Biochemist: The target is a bacterial enoyl-CoA hydratase: MSGPVRIDRRGDVVVWTLDNPATRNAISDPETITALEDAIAEADHDLGVRVAILTAAGPAFSSGGNIKDMRDRTGMFGGSPAELYRNYRHGIQRIPKALYYCEVPTIAAVNGPAVGAGCDVAMMCDIRIASTTATFAESFVRVGIVPGDGGAWLLSRAIGPARAAEMAYTGEPVDAATALEWGLISAVVEPELLLESAHTLATRIARQPPHALRMTKRLLRSAENHSLDGILDLSAAMQAAAHHTADHAEAVAAMLSRREPRFTGT

The starting nanobody, numbered sequentially along its chain, is: QVQLAESGGGLVQPGGSLRLSCSASGGTFRLVSMGWYRQAPGKQRELVASILNSKRGTTNYADSVKGRFTISRDNVEKRVYLEMNNLKPEDTAVYYCNARHRAEQYWGQGTQVTVSS

Structure prediction before any mutation:
Amino acid sequence: MSGPVRIDRRGDVVVWTLDNPATRNAISDPETITALEDAIAEADHDLGVRVAILTAAGPAFSSGGNIKDMRDRTGMFGGSPAELYRNYRHGIQRIPKALYYCEVPTIAAVNGPAVGAGCDVAMMCDIRIASTTATFAESFVRVGIVPGDGGAWLLSRAIGPARAAEMAYTGEPVDAATALEWGLISAVVEPELLLESAHTLATRIARQPPHALRMTKRLLRSAENHSLDGILDLSAAMQAAAHHTADHAEAVAAMLSRREPRFTGT
Amino acid sequence: QVQLAESGGGLVQPGGSLRLSCSASGGTFRLVSMGWYRQAPGKQRELVASILNSKRGTTNYADSVKGRFTISRDNVEKRVYLEMNNLKPEDTAVYYCNARHRAEQYWGQGTQVTVSS
Repeated sequence: MSGPVRIDRRGDVVVWTLDNPATRNAISDPETITALEDAIAEADHDLGVRVAILTAAGPAFSSGGNIKDMRDRTGMFGGSPAELYRNYRHGIQRIPKALYYCEVPTIAAVNGPAVGAGCDVAMMCDIRIASTTATFAESFVRVGIVPGDGGAWLLSRAIGPARAAEMAYTGEPVDAATALEWGLISAVVEPELLLESAHTLATRIARQPPHALRMTKRLLRSAENHSLDGILDLSAAMQAAAHHTADHAEAVAAMLSRREPRFTGT
Repeated sequence: QVQLAESGGGLVQPGGSLRLSCSASGGTFRLVSMGWYRQAPGKQRELVASILNSKRGTTNYADSVKGRFTISRDNVEKRVYLEMNNLKPEDTAVYYCNARHRAEQYWGQGTQVTVSS
């Protein structure tokens, strides 16, 4: 039995593939939540992983929460309001936290519809590229609930408050061309080219030294919650550490010799 | 219903050039992309080139045609063009105009391109 998240390693790049076709890659069940959180933690703790790609099998990226479980009040959607609150905090919300705080640069390769929590998960990655078949929907209001998995926080940061409100209030899907124009994604390709394009971008990132990549991601994420002076102070401390890595010395030597550097993570 | 009309196919010698044109009409929804696929006898239809319906007009090309083919569009007339240069015998195929609305694809009737001496 294959698990709901496939993990494939190609050198310095790991690929996480959501693979639950019966639910169009819903992510509200405990097995999927744990599998994805564990995959992210494994990559986070492995300095040999320089980039992660999150994608999905089949025609959809993710349907988000399981609608049948909502209808039947089963799984995470069962119980009292107090139990629901805890099921969110200790269940599905583990995914956006794990993606957001992961030190490894992450690319969402969005192969089809990303709906509700599925849209939020795509937004929690650092970079998003999409197939022409992709759509993005903050569809929570269409089922009478709210953006629960990070969208309320990240959507306006990605596309500005007016576009975020339009998406969140209508719940309507945004196609890949509009998503590109709004800055929600950085590239659109035909479906046949999506994984190759994701790997090409990942390779460009993976050429860089892993400590510097991970510190750079941490700075970019931290800046969302710090003053300019605070982030400059943090960056100065990180620079002091970075200047004393073997990879920094290798990068400078390679640049001066006009050769390709070989980074070791030290 | 979206309707696509191709033109510009034909017979050309190796090293020659052709320009395909495709116009889209009908339909009440936004097309995300337009482009061309081709199908040689006994083979599956494969992507040749596409262009996104966005201000940047991002293009995609199959590796086999990069540097030789150029896709462009006229947004006012909903028309796309494929400039095919330095044609090779392996480019021989029926070329189909394609348009996409999310997961839905629309196809033209196809135009034959034959590269032979």

Structural biologist: Every structure and binding outcome here is computed rather than measured.

Biochemist: The nanobody's R56, in CDR2, has no steady contact with the target. Does the R56L variant gain or lose predicted affinity?

Structural biologist: Neither, so the baseline stands. Leucine makes no lasting contact either, which probably explains why the charge is dispensable.

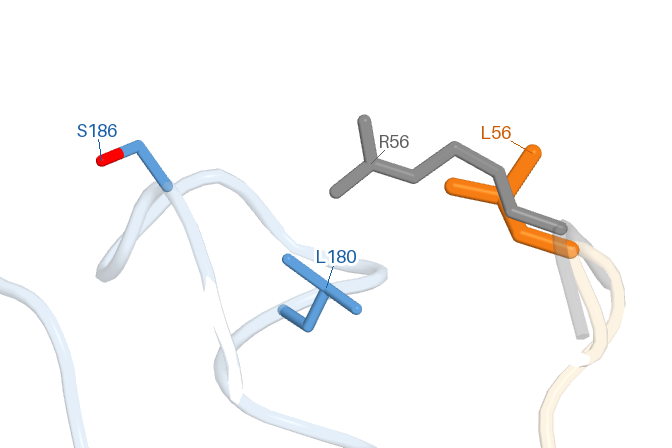
R56L near target L180 and S186, with the old side chain gray, the new one orange and target residues blue. Here and below, any dashes link polar atoms that lie close in one sampled model; the description keeps to bonds found in a majority of the models.

Biochemist: Next door, K55 only grazes target E181. Does K55Q improve recognition?

Structural biologist: No, predicted recognition is about the same, and we keep lysine. Q55 hydrogen-bonds to E181 through its backbone, which needs no particular side chain.

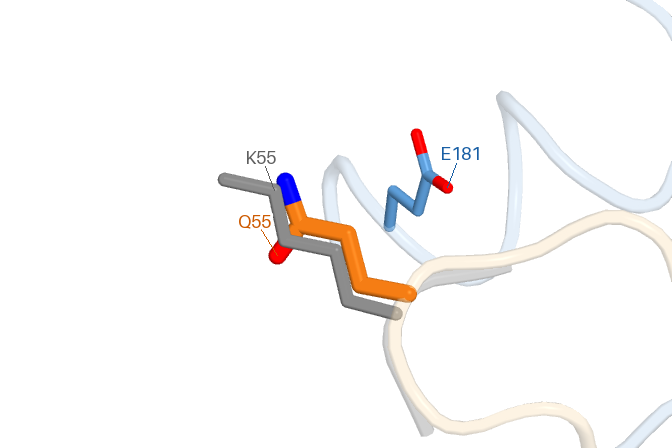
K55Q beside target E181.

Biochemist: In CDR2, S50 packs against target E190 and hydrogen-bonds to it, while T58 brushes target L180 and V188. S50D with T58S: keep or toss?

Structural biologist: Toss; predicted binding is far worse, and no reliable pose emerges. Aspartate beside a glutamate would plausibly cause repulsion, but the two mutations aren't separated.

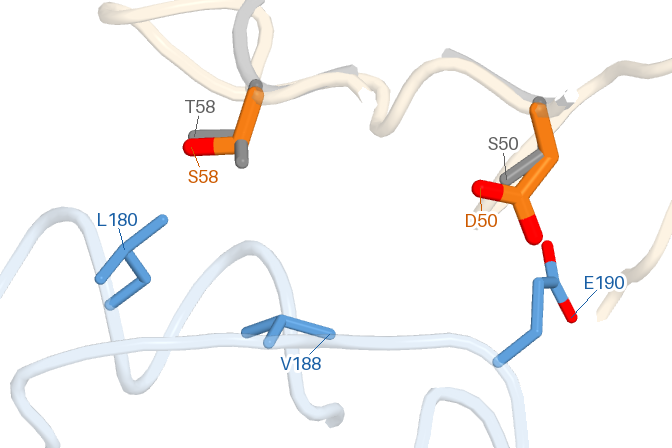
S50D and T58S laid onto the earlier design's pose, with target L180, V188 and E190.

Biochemist: S33 in CDR1 also hydrogen-bonds to target E190. R100 in CDR3 forms a salt bridge with it, hydrogen-bonds to target T132 and packs against T132, T133 and P191. What should we expect from S33G with R100Q?

Structural biologist: Probably much weaker binding, so both are dropped. The prediction finds no convincing placement. Removing a hydroxyl and a positive charge together may leave E190 short of partners, though I can't divide the blame.

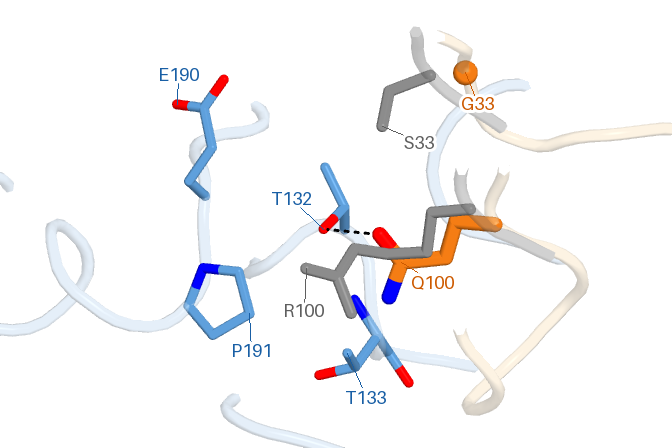
S33G and R100Q with target T132, T133, E190 and P191.

Biochemist: A103 in CDR3 hardly reaches target T133. Should A103Q go into the affinity-maturation round?

Structural biologist: Yes, it is predicted to boost binding and joins the baseline. Glutamine packs against target P113 and hydrogen-bonds to the backbone of T133, apparently bridging a gap that alanine cannot. The gain comes despite the nanobody's R30 losing its salt bridge to target E181.

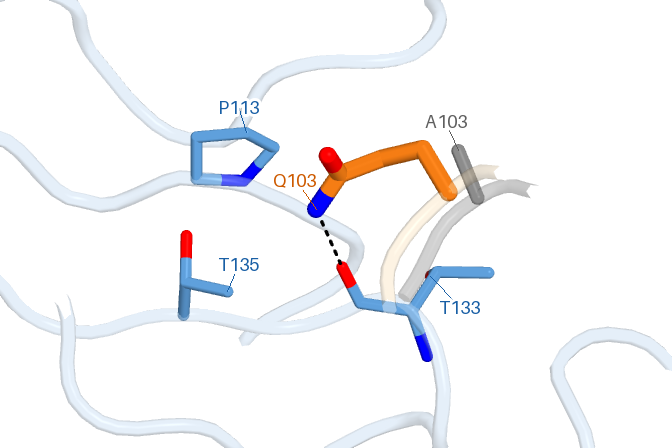
A103Q with target P113, T133 and T135.

Biochemist: S54 in CDR2 has no persistent contact. Does S54T gain or lose affinity against this baseline?

Structural biologist: Computed affinity is about the same, so serine stays. Threonine packs against target A177 and E181, but the nanobody's L52 loses its contact with A177. The changes may simply cancel.

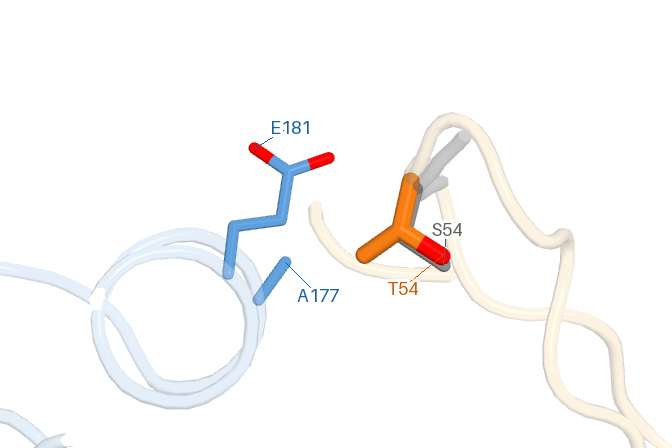
S54T with target A177 and E181.

Biochemist: Back to Q103, which touches target P113 and the T133 backbone. Does Q103N improve recognition?

Structural biologist: No, predicted recognition worsens, and glutamine stays. Asparagine offers the same amide one carbon closer in, and only skims both residues. Together with alanine, that suggests reach matters here.

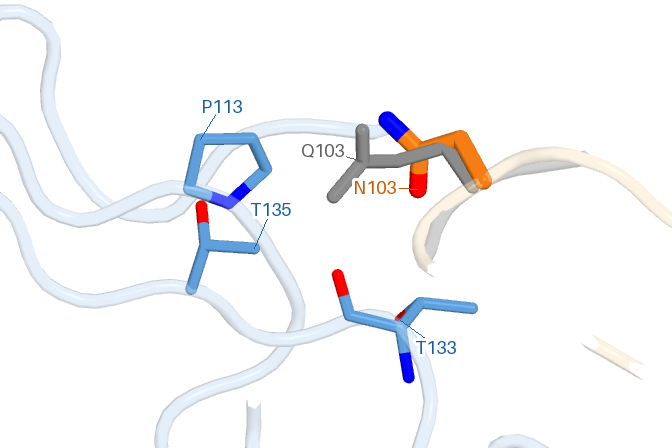
Q103N with target P113, T133 and T135.

Biochemist: Now S33T, replacing the serine that hydrogen-bonds to target E190. Keep or toss?

Structural biologist: Toss; modelled binding falls sharply. Threonine packs against target T132 but loses the E190 bond. The nanobody's V32 also lets go of T132, and its N60 of target V189. The extra methyl probably keeps the hydroxyl from sitting where serine's does.

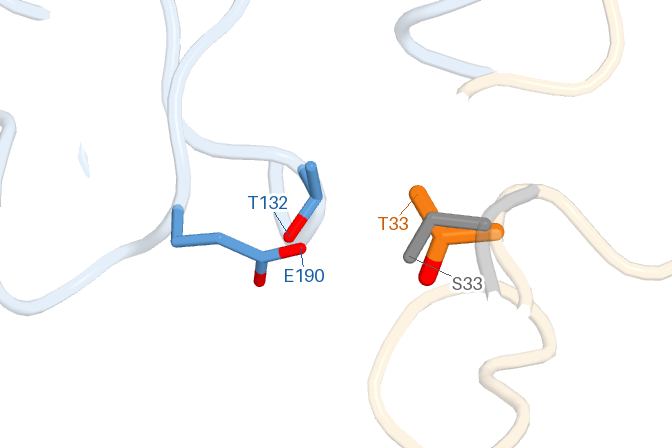
S33T with target T132 and E190.

Biochemist: What is the expected outcome of S33K, swapping that same hydrogen-bonding serine for lysine?

Structural biologist: Probably greatly diminished binding, with no trustworthy pose, so we retain serine. Lysine complements E190 in charge, but the site seems to need a small, precisely placed hydrogen-bond donor.

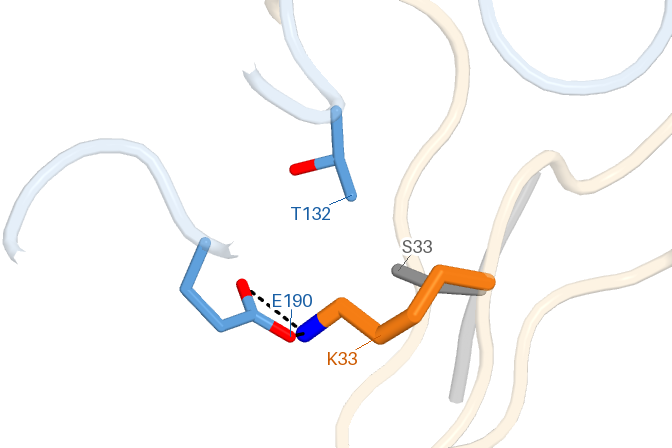
S33K with target T132 and E190.

Biochemist: S50 is the other serine bonded to target E190. Should S50Y go forward?

Structural biologist: No, it severely undermines predicted binding. Tyrosine packs against target V189 and E190 and hydrogen-bonds to the backbone of V188. However, the bond from position 50 to E190 disappears, as does the nanobody's N60 contact with V189. Like the aspartate variant, this suggests E190 needs a small donor here.

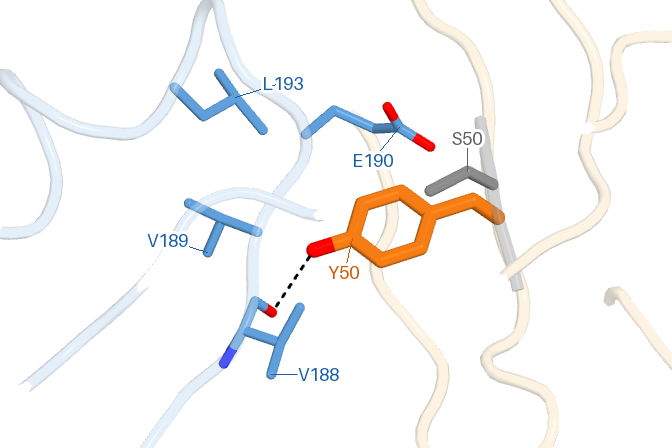
S50Y with target V188, V189, E190 and L193.

Biochemist: F29 in CDR1 has no steady contact, and T58 lightly touches target L180 and V188. Does F29S with T58V gain or lose affinity?

Structural biologist: It gains predicted affinity, and both mutations enter the baseline. S29 still has no steady contact, and V58 still only brushes those residues. Meanwhile the nanobody's Q103 trades its packing on target P113 for a hydrogen bond to the backbone of target P59. Valine may suit its nonpolar neighbors, but the local contacts don't explain the gain, and neither mutation can take the credit alone.

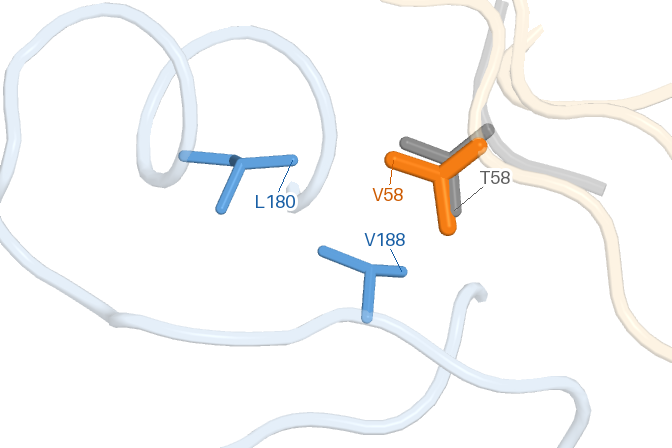
T58V with target L180 and V188.

Biochemist: V32 in CDR1 packs against target T132 and D175, and L52 in CDR2 against target A177 and V188. Does V32H with L52V improve recognition?

Structural biologist: No, predicted recognition is much worse, and neither is kept. Histidine packs against D175 and hydrogen-bonds to it but leaves T132, while the shorter V52 holds only V188. In CDR3, R102 loses target P173, and Q103 packs against target T133 but loses its backbone bond there. One new hydrogen bond apparently can't repay those losses, whichever mutation causes them.

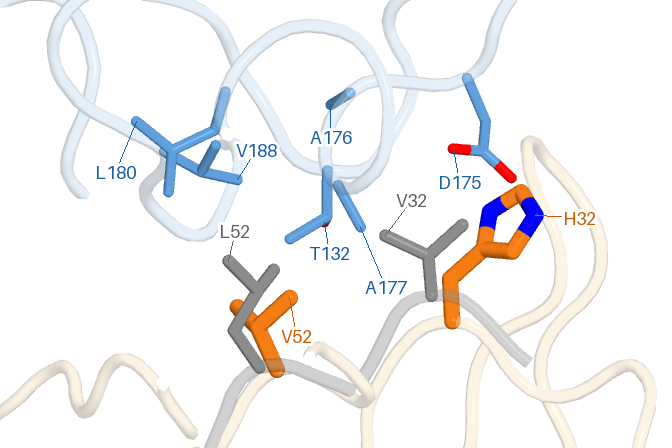
V32H and L52V with target T132, D175, A176, A177, L180 and V188.

Biochemist: Take L52I by itself, at that leucine resting on target A177 and V188. Keep or toss?

Structural biologist: Keep; computed binding improves, making this the baseline. Isoleucine holds both contacts, unlike valine. The nanobody's S54 now packs against target E181, and the K55 backbone hydrogen-bonds to it. The different branching may seat CDR2 better against that helix, since similar E181 contacts bring no gain with K55Q or S54T.

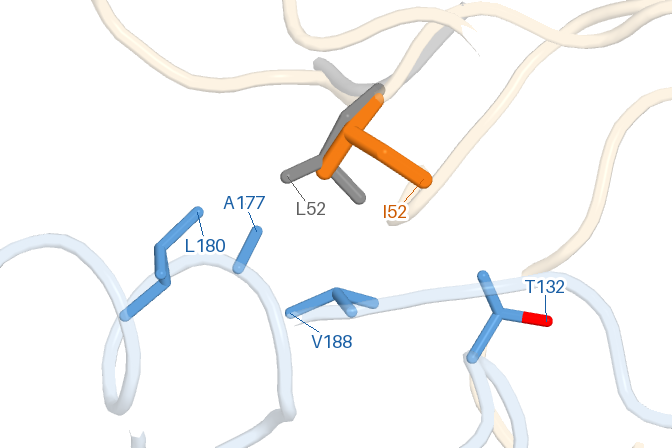
L52I with target T132, A177, L180 and V188.

Biochemist: R56 now grazes target L180 and E181. What do you expect from R56K?

Structural biologist: Probably unchanged binding, so arginine remains. Lysine only skims E181. As with leucine, the position seems too peripheral to matter much.

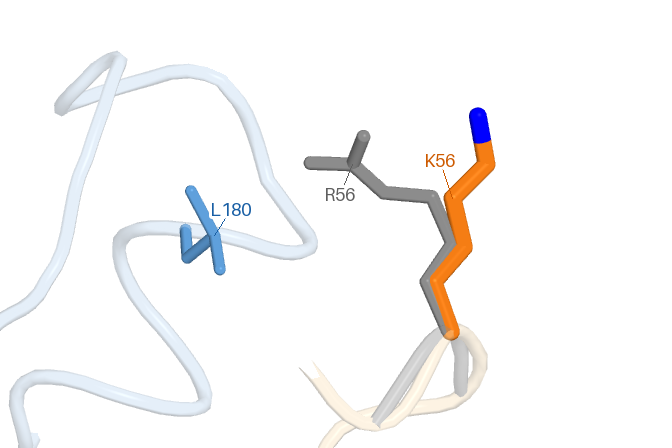
R56K near target L180.

Biochemist: R100 still forms its salt bridge to target E190, bonds to T132 and packs against T132, T133 and P191. Should R100Q alone go into affinity maturation?

Structural biologist: No, predicted binding drops steeply. Glutamine retains only the packing on T132. The nanobody's N60 also loses its bond to the E190 backbone, and Q103 regaining target P113 doesn't compensate. Arginine's length and charge probably both count. This mutation could be enough to explain the earlier loss with S33G, leaving glycine's own effect unknown.

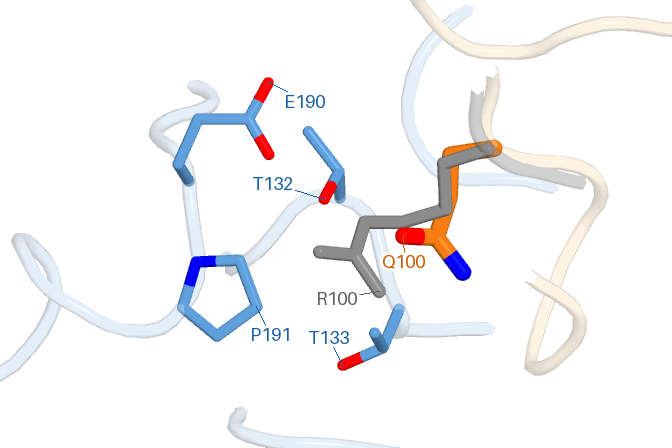
R100Q with target T132, T133, E190 and P191.

Biochemist: Which design comes out best overall?

Structural biologist: The one carrying F29S, L52I, T58V and A103Q. It has a confidently modelled interface and is predicted to bind far better than the start: QVQLAESGGGLVQPGGSLRLSCSASGGTSRLVSMGWYRQAPGKQRELVASIINSKRGVTNYADSVKGRFTISRDNVEKRVYLEMNNLKPEDTAVYYCNARHRQEQYWGQGTQVTVSS

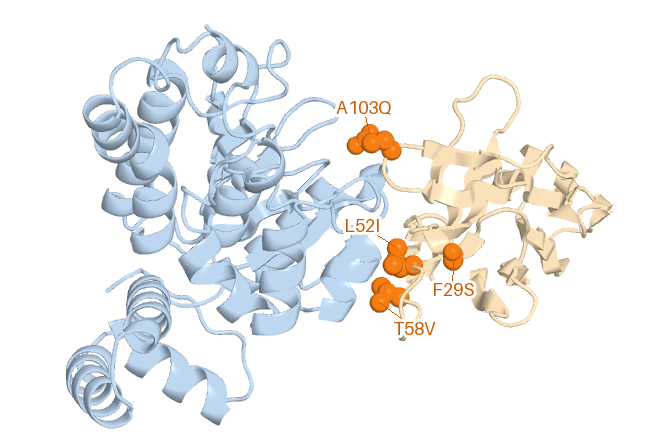
The final complex, with the target pale blue, the nanobody pale orange and side chains that differ from the start as orange spheres.

Biochemist: So what does this target want from a binder?

Structural biologist: Above all, the predictions favor surrounding target E190 with two small hydroxyls, S33 and S50, and the long, positive R100. They also favor isoleucine at binder position 52, spanning target A177 and V188, and glutamine at 103, long enough to reach the target backbone at P59 and T133. Serine at 29 and valine at 58 are supported only as a pair.

Elsewhere on the binder, V32 covers target T132 and D175, and R102 rests on target T135 and P173. Framework residues Y37, L47 and N60 engage the target from V189 to L193, though their individual worth is untested. Binder positions 54 to 56 tolerate the substitutions tried.

The predictions argue against larger side chains at 33 or 50, a shorter one at 103, losing the arginine at 100, and probably an acid beside E190. Variants that add contacts while giving up a bond to that glutamate consistently fare far worse.